User: A tyrosine at the very end of the target chain sits in the site I'm studying, alongside helical and strand residues. The target is an Activator of Hsp90 ATPase 1 family protein, and the binder is a nanobody, numbered sequentially rather than by an antibody scheme.

Target: MAQEPVFQYTHVEAGLVENVVLRPTESSETYPSGWKYTLHLGTLEDLTLVRFDNAHEDTKGHEHHTAAGDVDDVTFPGMEELLVDFWASADEYWEAVGGDPPRPY

Starting nanobody: EVQLVESGGGVVQPGGSLRLSCAASGFTFSDFHMSWVRQAPGKGPEWVSSINQFFGRTLYADSVKGRFTISRDNSKNTLYLQMNSLRPEDTALYYCARDQFIMTNTEPYHGFDHSSQGTLVTVSS

In silico complex, binder last:
């Protein structure tokens, strides 16, 4: 059963929205990683640029959605490394628009 | 049952040091952002310092920067606050809190869902 988020933030700048929500879980069958997460960068018009989520971890694993519309199954590297990977991908877009998201980590 | 039990308070002269500890149980300590909060006599609560569950990121109120150091030991489920160069205005009840950290743009919000009872720190000559 997923708990309330233990870490979350939203940053809106230059037409982009970065939103991160992390929830620890006790349900090893539904969420073997021990986490339910959404790491998202998109536009104000709801277009996804980068997303990592595990909403269906027990059936679809860890998903990586790209701006091209690809959905890749990725190996979960741990929550810290996944955040680093997400930020690295998101920063390419932020740099392109001159944004400077303050990361609360 | 979530429990936070603090210790280490006491009476100290100005310029002195104290180290506070907060022992946690009943939850997965390493998953949570943790904070120290203080309440001086006749005043409302004042956030002092926080330590993130990831990357060891720490934050401090301006009033304590350079004098206080927050740390955690996840193997012992313990949060610490090292207080150096103490001043009379640091006199307060200090407690630790489990923090549901939320940030919108640059504005942090602390959602303290469980707190310890507090340990008194008195700084006087």

How should I read the comparisons between variants?

Expert: All structures and binding outcomes here are computed, and none has been measured. Each variant is built on the best design so far, the incumbent, and compared with it.

User: The first variant pairs p.Leu59Phe with p.Gln100Leu. Binder Leu59 has no lasting contact, and Gln100 only grazes target Glu4 and Pro5. Does the pair disrupt the predicted association?

Expert: No, it is predicted to promote association, and this variant becomes the incumbent. Leu100 rests against target Val6, while Phe59 brushes target Pro104 and Tyr105. Leucine plausibly suits the nonpolar valine better than glutamine does, though either substitution could be responsible.

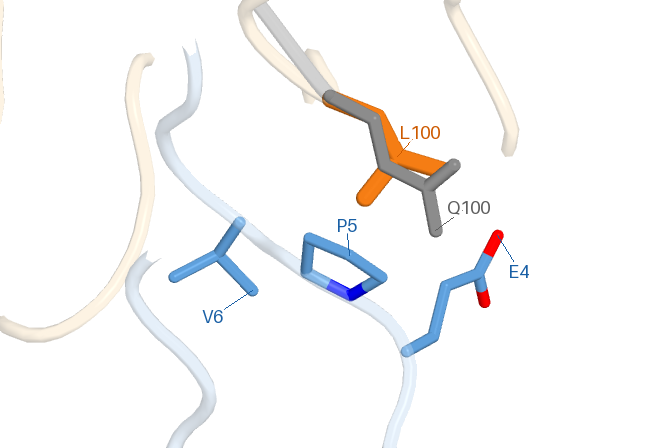
Binder p.Gln100Leu is shown with the old side chain gray, the new one orange, and target Glu4, Pro5 and Val6 blue. These views use one predicted model apiece and draw its polar contacts as dashes; the text counts only contacts that most of the models share.

User: Binder Phe55 lies against target Glu80, Leu83, Val84, Trp87 and Tyr105, and its backbone hydrogen-bonds to Glu80. Which direction does binding move with p.Phe55Ile?

Expert: Sharply downward in the prediction, with no reliable bound arrangement. The smaller, branched isoleucine probably cannot cover this largely hydrophobic helix face as a flat ring does.

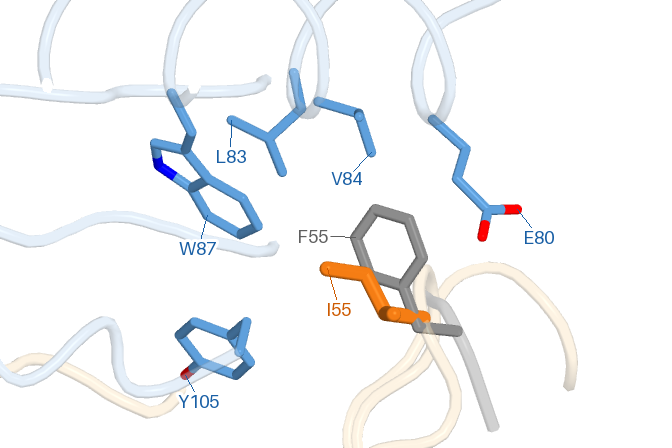
Binder p.Phe55Ile is shown with target Glu80, Leu83, Val84, Trp87 and Tyr105.

User: Take p.Asn52Ser, p.Phe54Trp and p.Phe101Trp together. On the target, Asn52 touches Tyr105; Phe54 sits among Phe7, Leu22, Trp35, Met79, Glu80 and Leu83; and Phe101 meets Phe7 and Pro104 while pairing backbones with Gln8. Does the trio reduce the modelled affinity?

Expert: Yes, modelled affinity falls greatly, and no convincing complex forms. Tryptophan may be too bulky for the pocket around binder position 54, but the three effects cannot be separated.

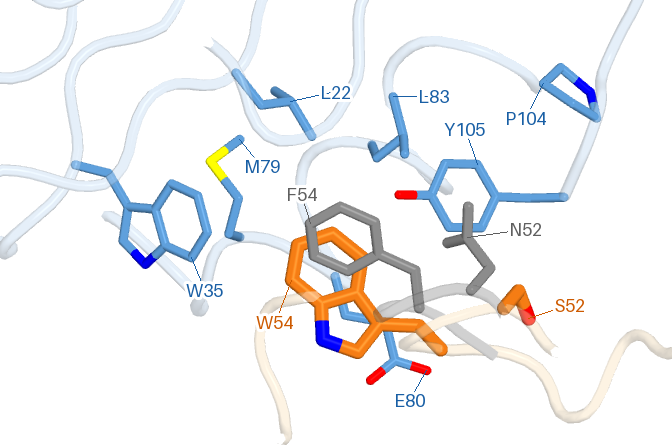
Binder p.Phe54Trp and p.Asn52Ser appear with target Leu22, Trp35, Met79, Leu83 and Tyr105.

User: I'm tempted to drop p.Phe55Gln with p.Asn105Gly from the panel. Binder Phe55 covers the target helix, and Asn105 hydrogen-bonds to target Thr10, His11 and Val12. Would I miss a better binder?

Expert: No, drop it; predicted binding declines steeply, leaving no trustworthy pose. Polar glutamine likely suits the helix face poorly, and glycine removes a hydrogen-bonding side chain. Either could be costly.

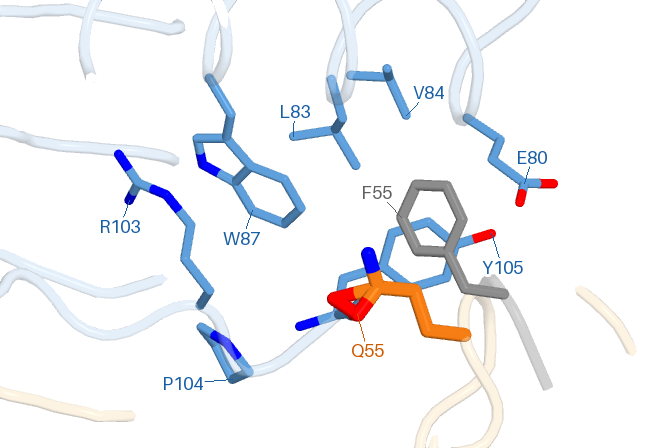
Binder p.Phe55Gln is drawn near target Glu80, Leu83, Val84, Trp87 and Tyr105.

User: Would p.Phe101Asp, replacing the binder ring that touches target Phe7 and Pro104, bind better or worse than the incumbent?

Expert: Far worse, by prediction, and the nanobody cannot be placed with confidence. A short carboxylate would presumably shed water beside those nonpolar residues without gaining a charged partner.

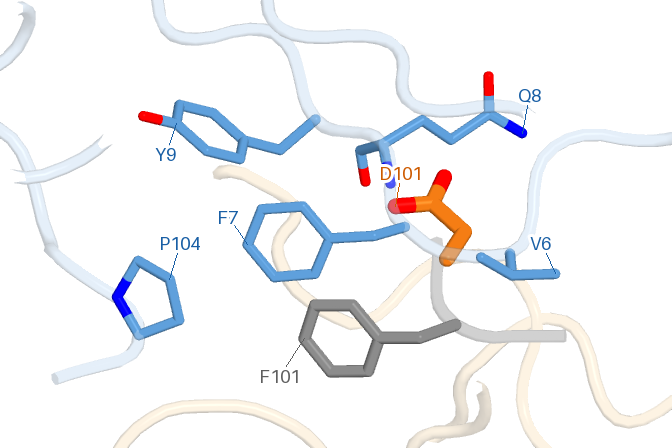
Binder p.Phe101Asp is shown beside target Val6, Phe7, Gln8, Tyr9 and Pro104.

User: Binder Asp31 leans on target Trp35, while Gln53 touches target Phe7 and hydrogen-bonds to the Val6 backbone. Do p.Asp31Leu and p.Gln53Pro together disrupt association?

Expert: Yes, the computed association is badly disrupted, with no dependable pose. Proline removes the side-chain amide and may distort the loop carrying binder Phe54 and Phe55, although the leucine could share the blame.

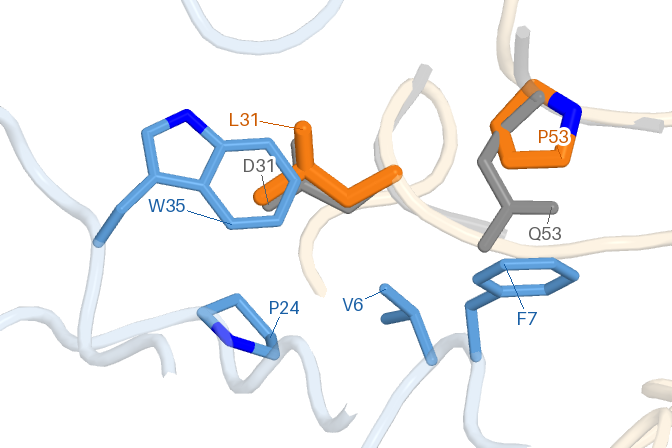
Binder p.Asp31Leu and p.Gln53Pro appear with target Val6, Phe7, Pro24 and Trp35.

User: Consider p.Phe55Asn, p.Ile102Gln and p.Met103Gly. On the target, Phe55 covers the helix, Ile102 touches Gln8, and Met103 pairs backbones with Gln8 and Thr10 while contacting Pro102 and Pro104. Which way does binding move?

Expert: Far downward, the prediction says, and no credible complex emerges. All three remove hydrophobic surface, and glycine may also loosen the paired strand, so no single cause stands out.

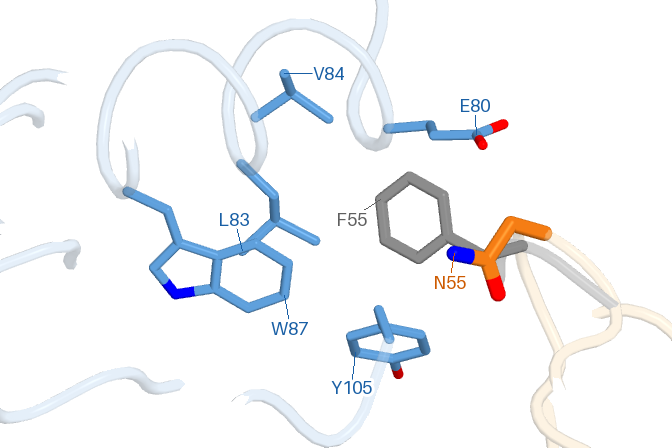
Binder p.Phe55Asn is drawn with target Glu80, Leu83, Val84, Trp87 and Tyr105.

User: Binder Phe54 occupies the pocket lined by target Leu22, Trp35, Met79 and Leu83. Does p.Phe54Tyr reduce affinity?

Expert: Yes, it greatly reduces predicted affinity, and the bound position becomes uncertain. Tyrosine adds only a hydroxyl, which suggests that the pocket lacks either room or a hydrogen-bond partner for it.

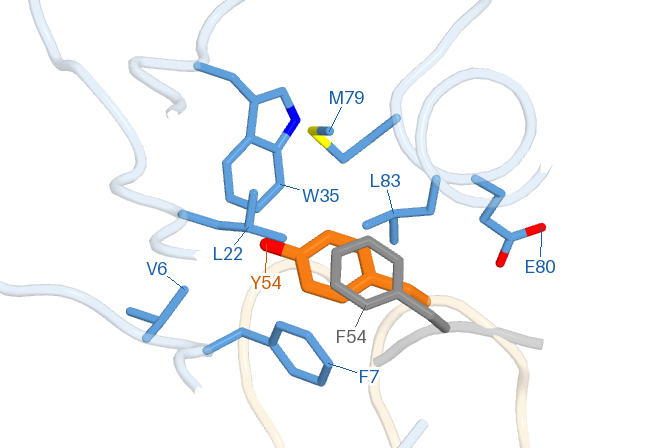
Binder p.Phe54Tyr is laid onto the incumbent's pose among target Phe7, Leu22, Trp35, Met79 and Leu83.

User: Suppose I skip the variant with p.Phe55Trp, p.Leu100Tyr and p.Phe101Tyr. On the target, Phe55 covers the helix, Leu100 touches Val6, and Phe101 engages Phe7, Gln8 and Pro104. Would I overlook a better binder?

Expert: No, skip it; binding is expected to decline. Trp55 keeps the helix contacts and Tyr100 reaches target Glu4, Pro5 and Val6, but Tyr101 loses target Phe7 and the backbone bond to Gln8. That weakened strand pairing may be the cost, though no substitution is isolated.

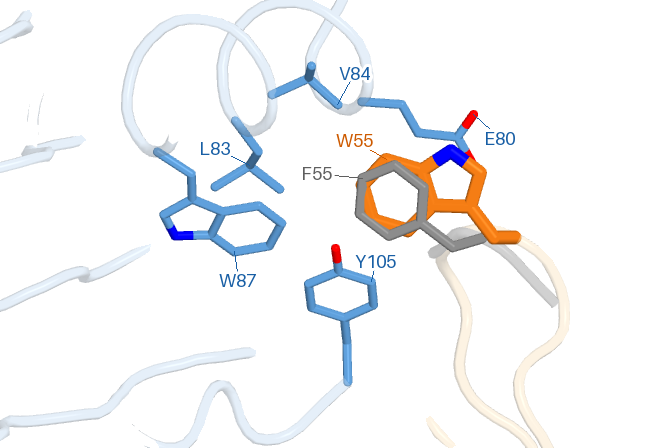
Binder p.Phe55Trp is shown against target Glu80, Leu83, Val84, Trp87 and Tyr105.

User: Binder Thr106 makes no consistent target contact. Would the p.Thr106Gly variant bind better or worse than the incumbent?

Expert: Better, as modelled, so it becomes the incumbent. Gly106 only skims target Pro102. Elsewhere, binder Asp31 gains target Pro24 and binder Met103 gains target Arg103, while some packing on target Phe7 and His11 goes. Glycine may let the loop settle differently; its own contact explains little.

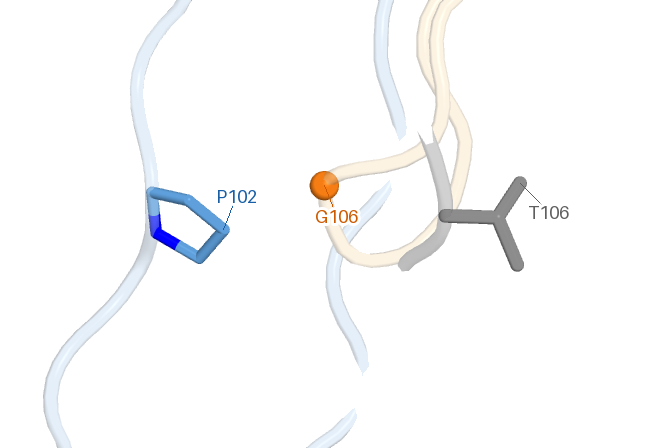
Binder p.Thr106Gly is drawn beside target Pro102.

User: Binder Phe101 still touches target Phe7 and Pro104 and pairs with Gln8. Does p.Phe101Glu disrupt association?

Expert: Yes, predicted association weakens. Glu101 keeps target Phe7 and the Gln8 backbone bond but loses Pro104. Its longer chain may offer more packing than aspartate did in the earlier incumbent, yet neither acid replaces the ring.

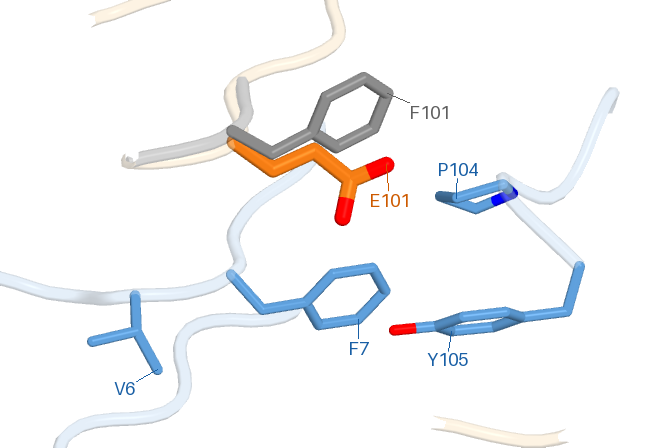
Binder p.Phe101Glu appears with target Val6, Phe7, Pro104 and Tyr105.

User: Binder Phe32 touches target Val6, Asn52 touches target Tyr105, and Gly111 has no stable partner. Where does binding go with p.Phe32Tyr, p.Asn52Phe and p.Gly111His?

Expert: Upward in the prediction, and all three enter the incumbent. Tyr32 keeps target Val6, adds Pro24 and hydrogen-bonds to Gln3. Phe52 lies against target Pro104 and Tyr105, while His111 finds no steady contact. Binder His33 also gains a hydrogen bond to target Tyr105, and binder Phe101 a backbone bond to target Val6. Broader aromatic packing is a plausible reason, but the credit belongs to the set.

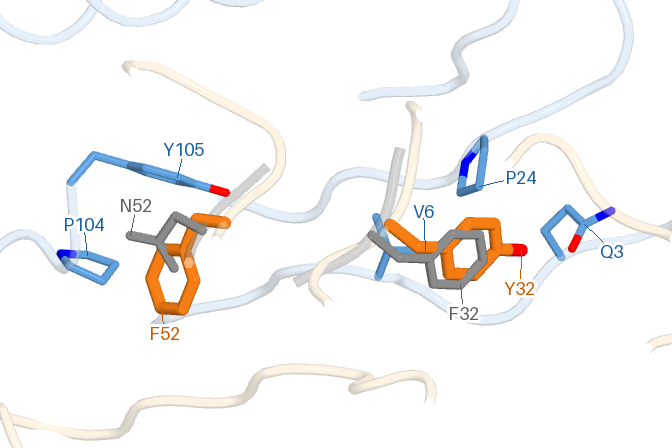
Binder p.Phe32Tyr and p.Asn52Phe are shown with target Gln3, Val6, Pro24, Pro104 and Tyr105.

User: Binder Phe54 now touches target Tyr105 as well as its pocket. Does p.Phe54Lys lower affinity?

Expert: Yes, computed affinity drops drastically, and no reliable pose remains. Burying a positive charge among mostly hydrophobic residues is probably too costly, even with target Glu80 nearby.

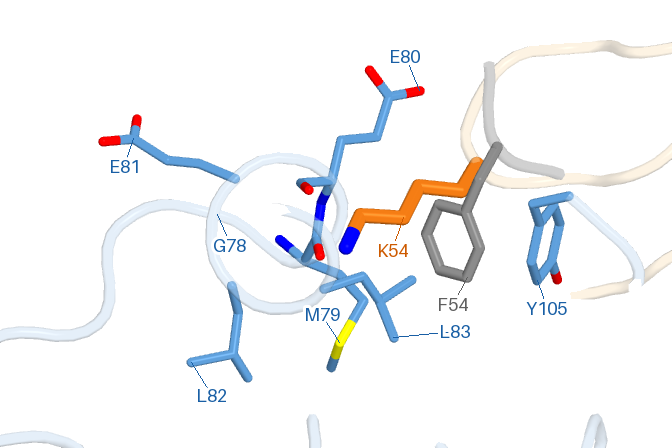
Binder p.Phe54Lys is laid onto the incumbent's pose near target Met79, Glu80, Leu83 and Tyr105.

User: I might leave out p.Leu100Ile, where the binder's leucine now contacts target Glu4 and Val6. Would that mean missing a better binder?

Expert: No, leave it out; modelled binding declines. Ile100 holds target Val6 but loses Glu4. Branching closer to the backbone may restrict its reach despite the similar hydrophobicity.

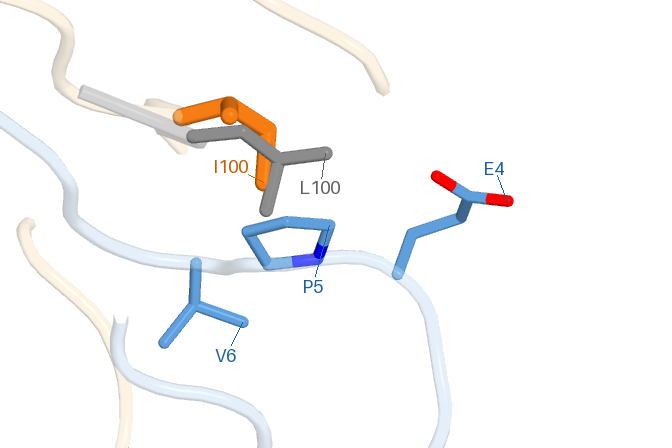
Binder p.Leu100Ile is drawn with target Glu4, Pro5 and Val6.

User: Binder Phe52 rests on target Pro104 and Tyr105, and Thr104 just reaches target Thr10. Would p.Phe52Tyr with p.Thr104Ile bind better or worse?

Expert: Neither; predicted binding is about the same, so the incumbent stays. Both new residues keep their predecessors' contacts. Binder position 52 apparently accommodates a hydroxyl, unlike position 54.

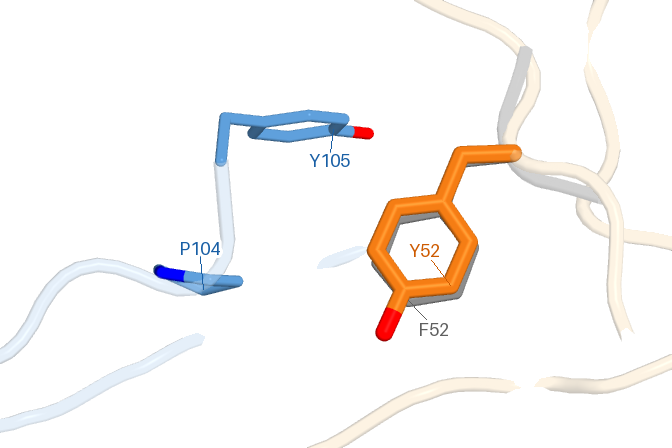
Binder p.Phe52Tyr appears beside target Pro104 and Tyr105.

User: Binder His33 contacts target Phe7 and Tyr105, hydrogen-bonding to the latter. Does p.His33Ala disrupt association?

Expert: No, association is predicted to improve, making this the incumbent. Ala33 has no persistent target contact, so the contacts do not explain the gain. Perhaps the smaller residue relieves crowding or avoids burying a polar ring.

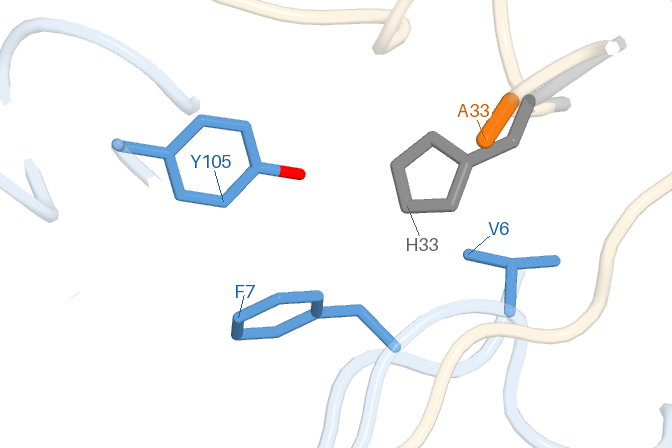
Binder p.His33Ala is shown with target Val6, Phe7 and Tyr105.

User: Now take p.Phe52Val, p.Phe54Leu and p.Phe101Trp. On the target, Phe52 meets Pro104 and Tyr105, Phe54 fills the pocket, and Phe101 touches Phe7 and Pro104 while pairing with Val6 and Gln8. Which direction does binding move?

Expert: Downward, as computed. Val52 touches only target Phe7, Leu54 reaches only target Phe7 and Met79, and Trp101 keeps its strand contacts but loses target Pro104. An underfilled pocket and less packing on the target's tail may both contribute.

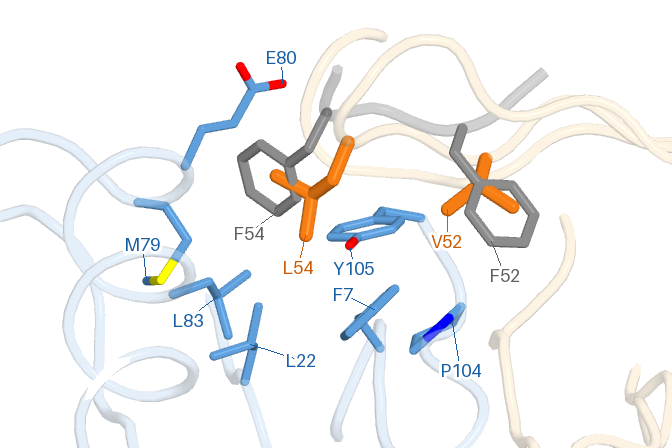
Binder p.Phe54Leu and p.Phe52Val appear with target Phe7, Leu22, Met79, Leu83, Pro104 and Tyr105.

User: Which design ranks highest overall?

Expert: The one carrying p.Phe32Tyr, p.His33Ala, p.Asn52Phe, p.Leu59Phe, p.Gln100Leu, p.Thr106Gly and p.Gly111His. It is predicted to bind far better than the start, with a confidently modelled interface.

Its sequence: EVQLVESGGGVVQPGGSLRLSCAASGFTFSDYAMSWVRQAPGKGPEWVSSIFQFFGRTFYADSVKGRFTISRDNSKNTLYLQMNSLRPEDTALYYCARDLFIMTNGEPYHHFDHSSQGTLVTVSS

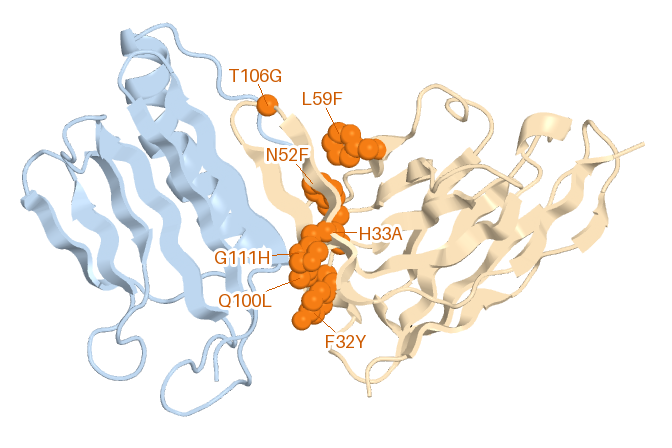
The whole complex shows the target in pale blue, the binder in pale orange, and side chains that differ from the start as orange spheres.

User: What does this target want from a binder?

Expert: The predictions favor phenylalanine at binder positions 54, 55 and 101. The first fills the target pocket of Leu22, Trp35, Met79 and Leu83, the second covers the helix around Val84 and Trp87, and the third bridges Phe7 and Pro104. Binder Phe101, Met103 and Asn105 also pair their backbones with the target strand at Val6, Gln8 and Thr10.

Around that core, they favor binder leucine at 100, alanine at 33 and glycine at 106. Tyrosine at 32 and an aromatic ring at 52, against the target's terminal Tyr105, have support only from combined substitutions.

They argue against a hydroxyl or positive charge at binder position 54, an acid at 101, and isoleucine at 55 or 100. Less certainly, since other substitutions accompany them, they disfavor proline at 53, polar amides at 55, and tryptophan in place of any core phenylalanine.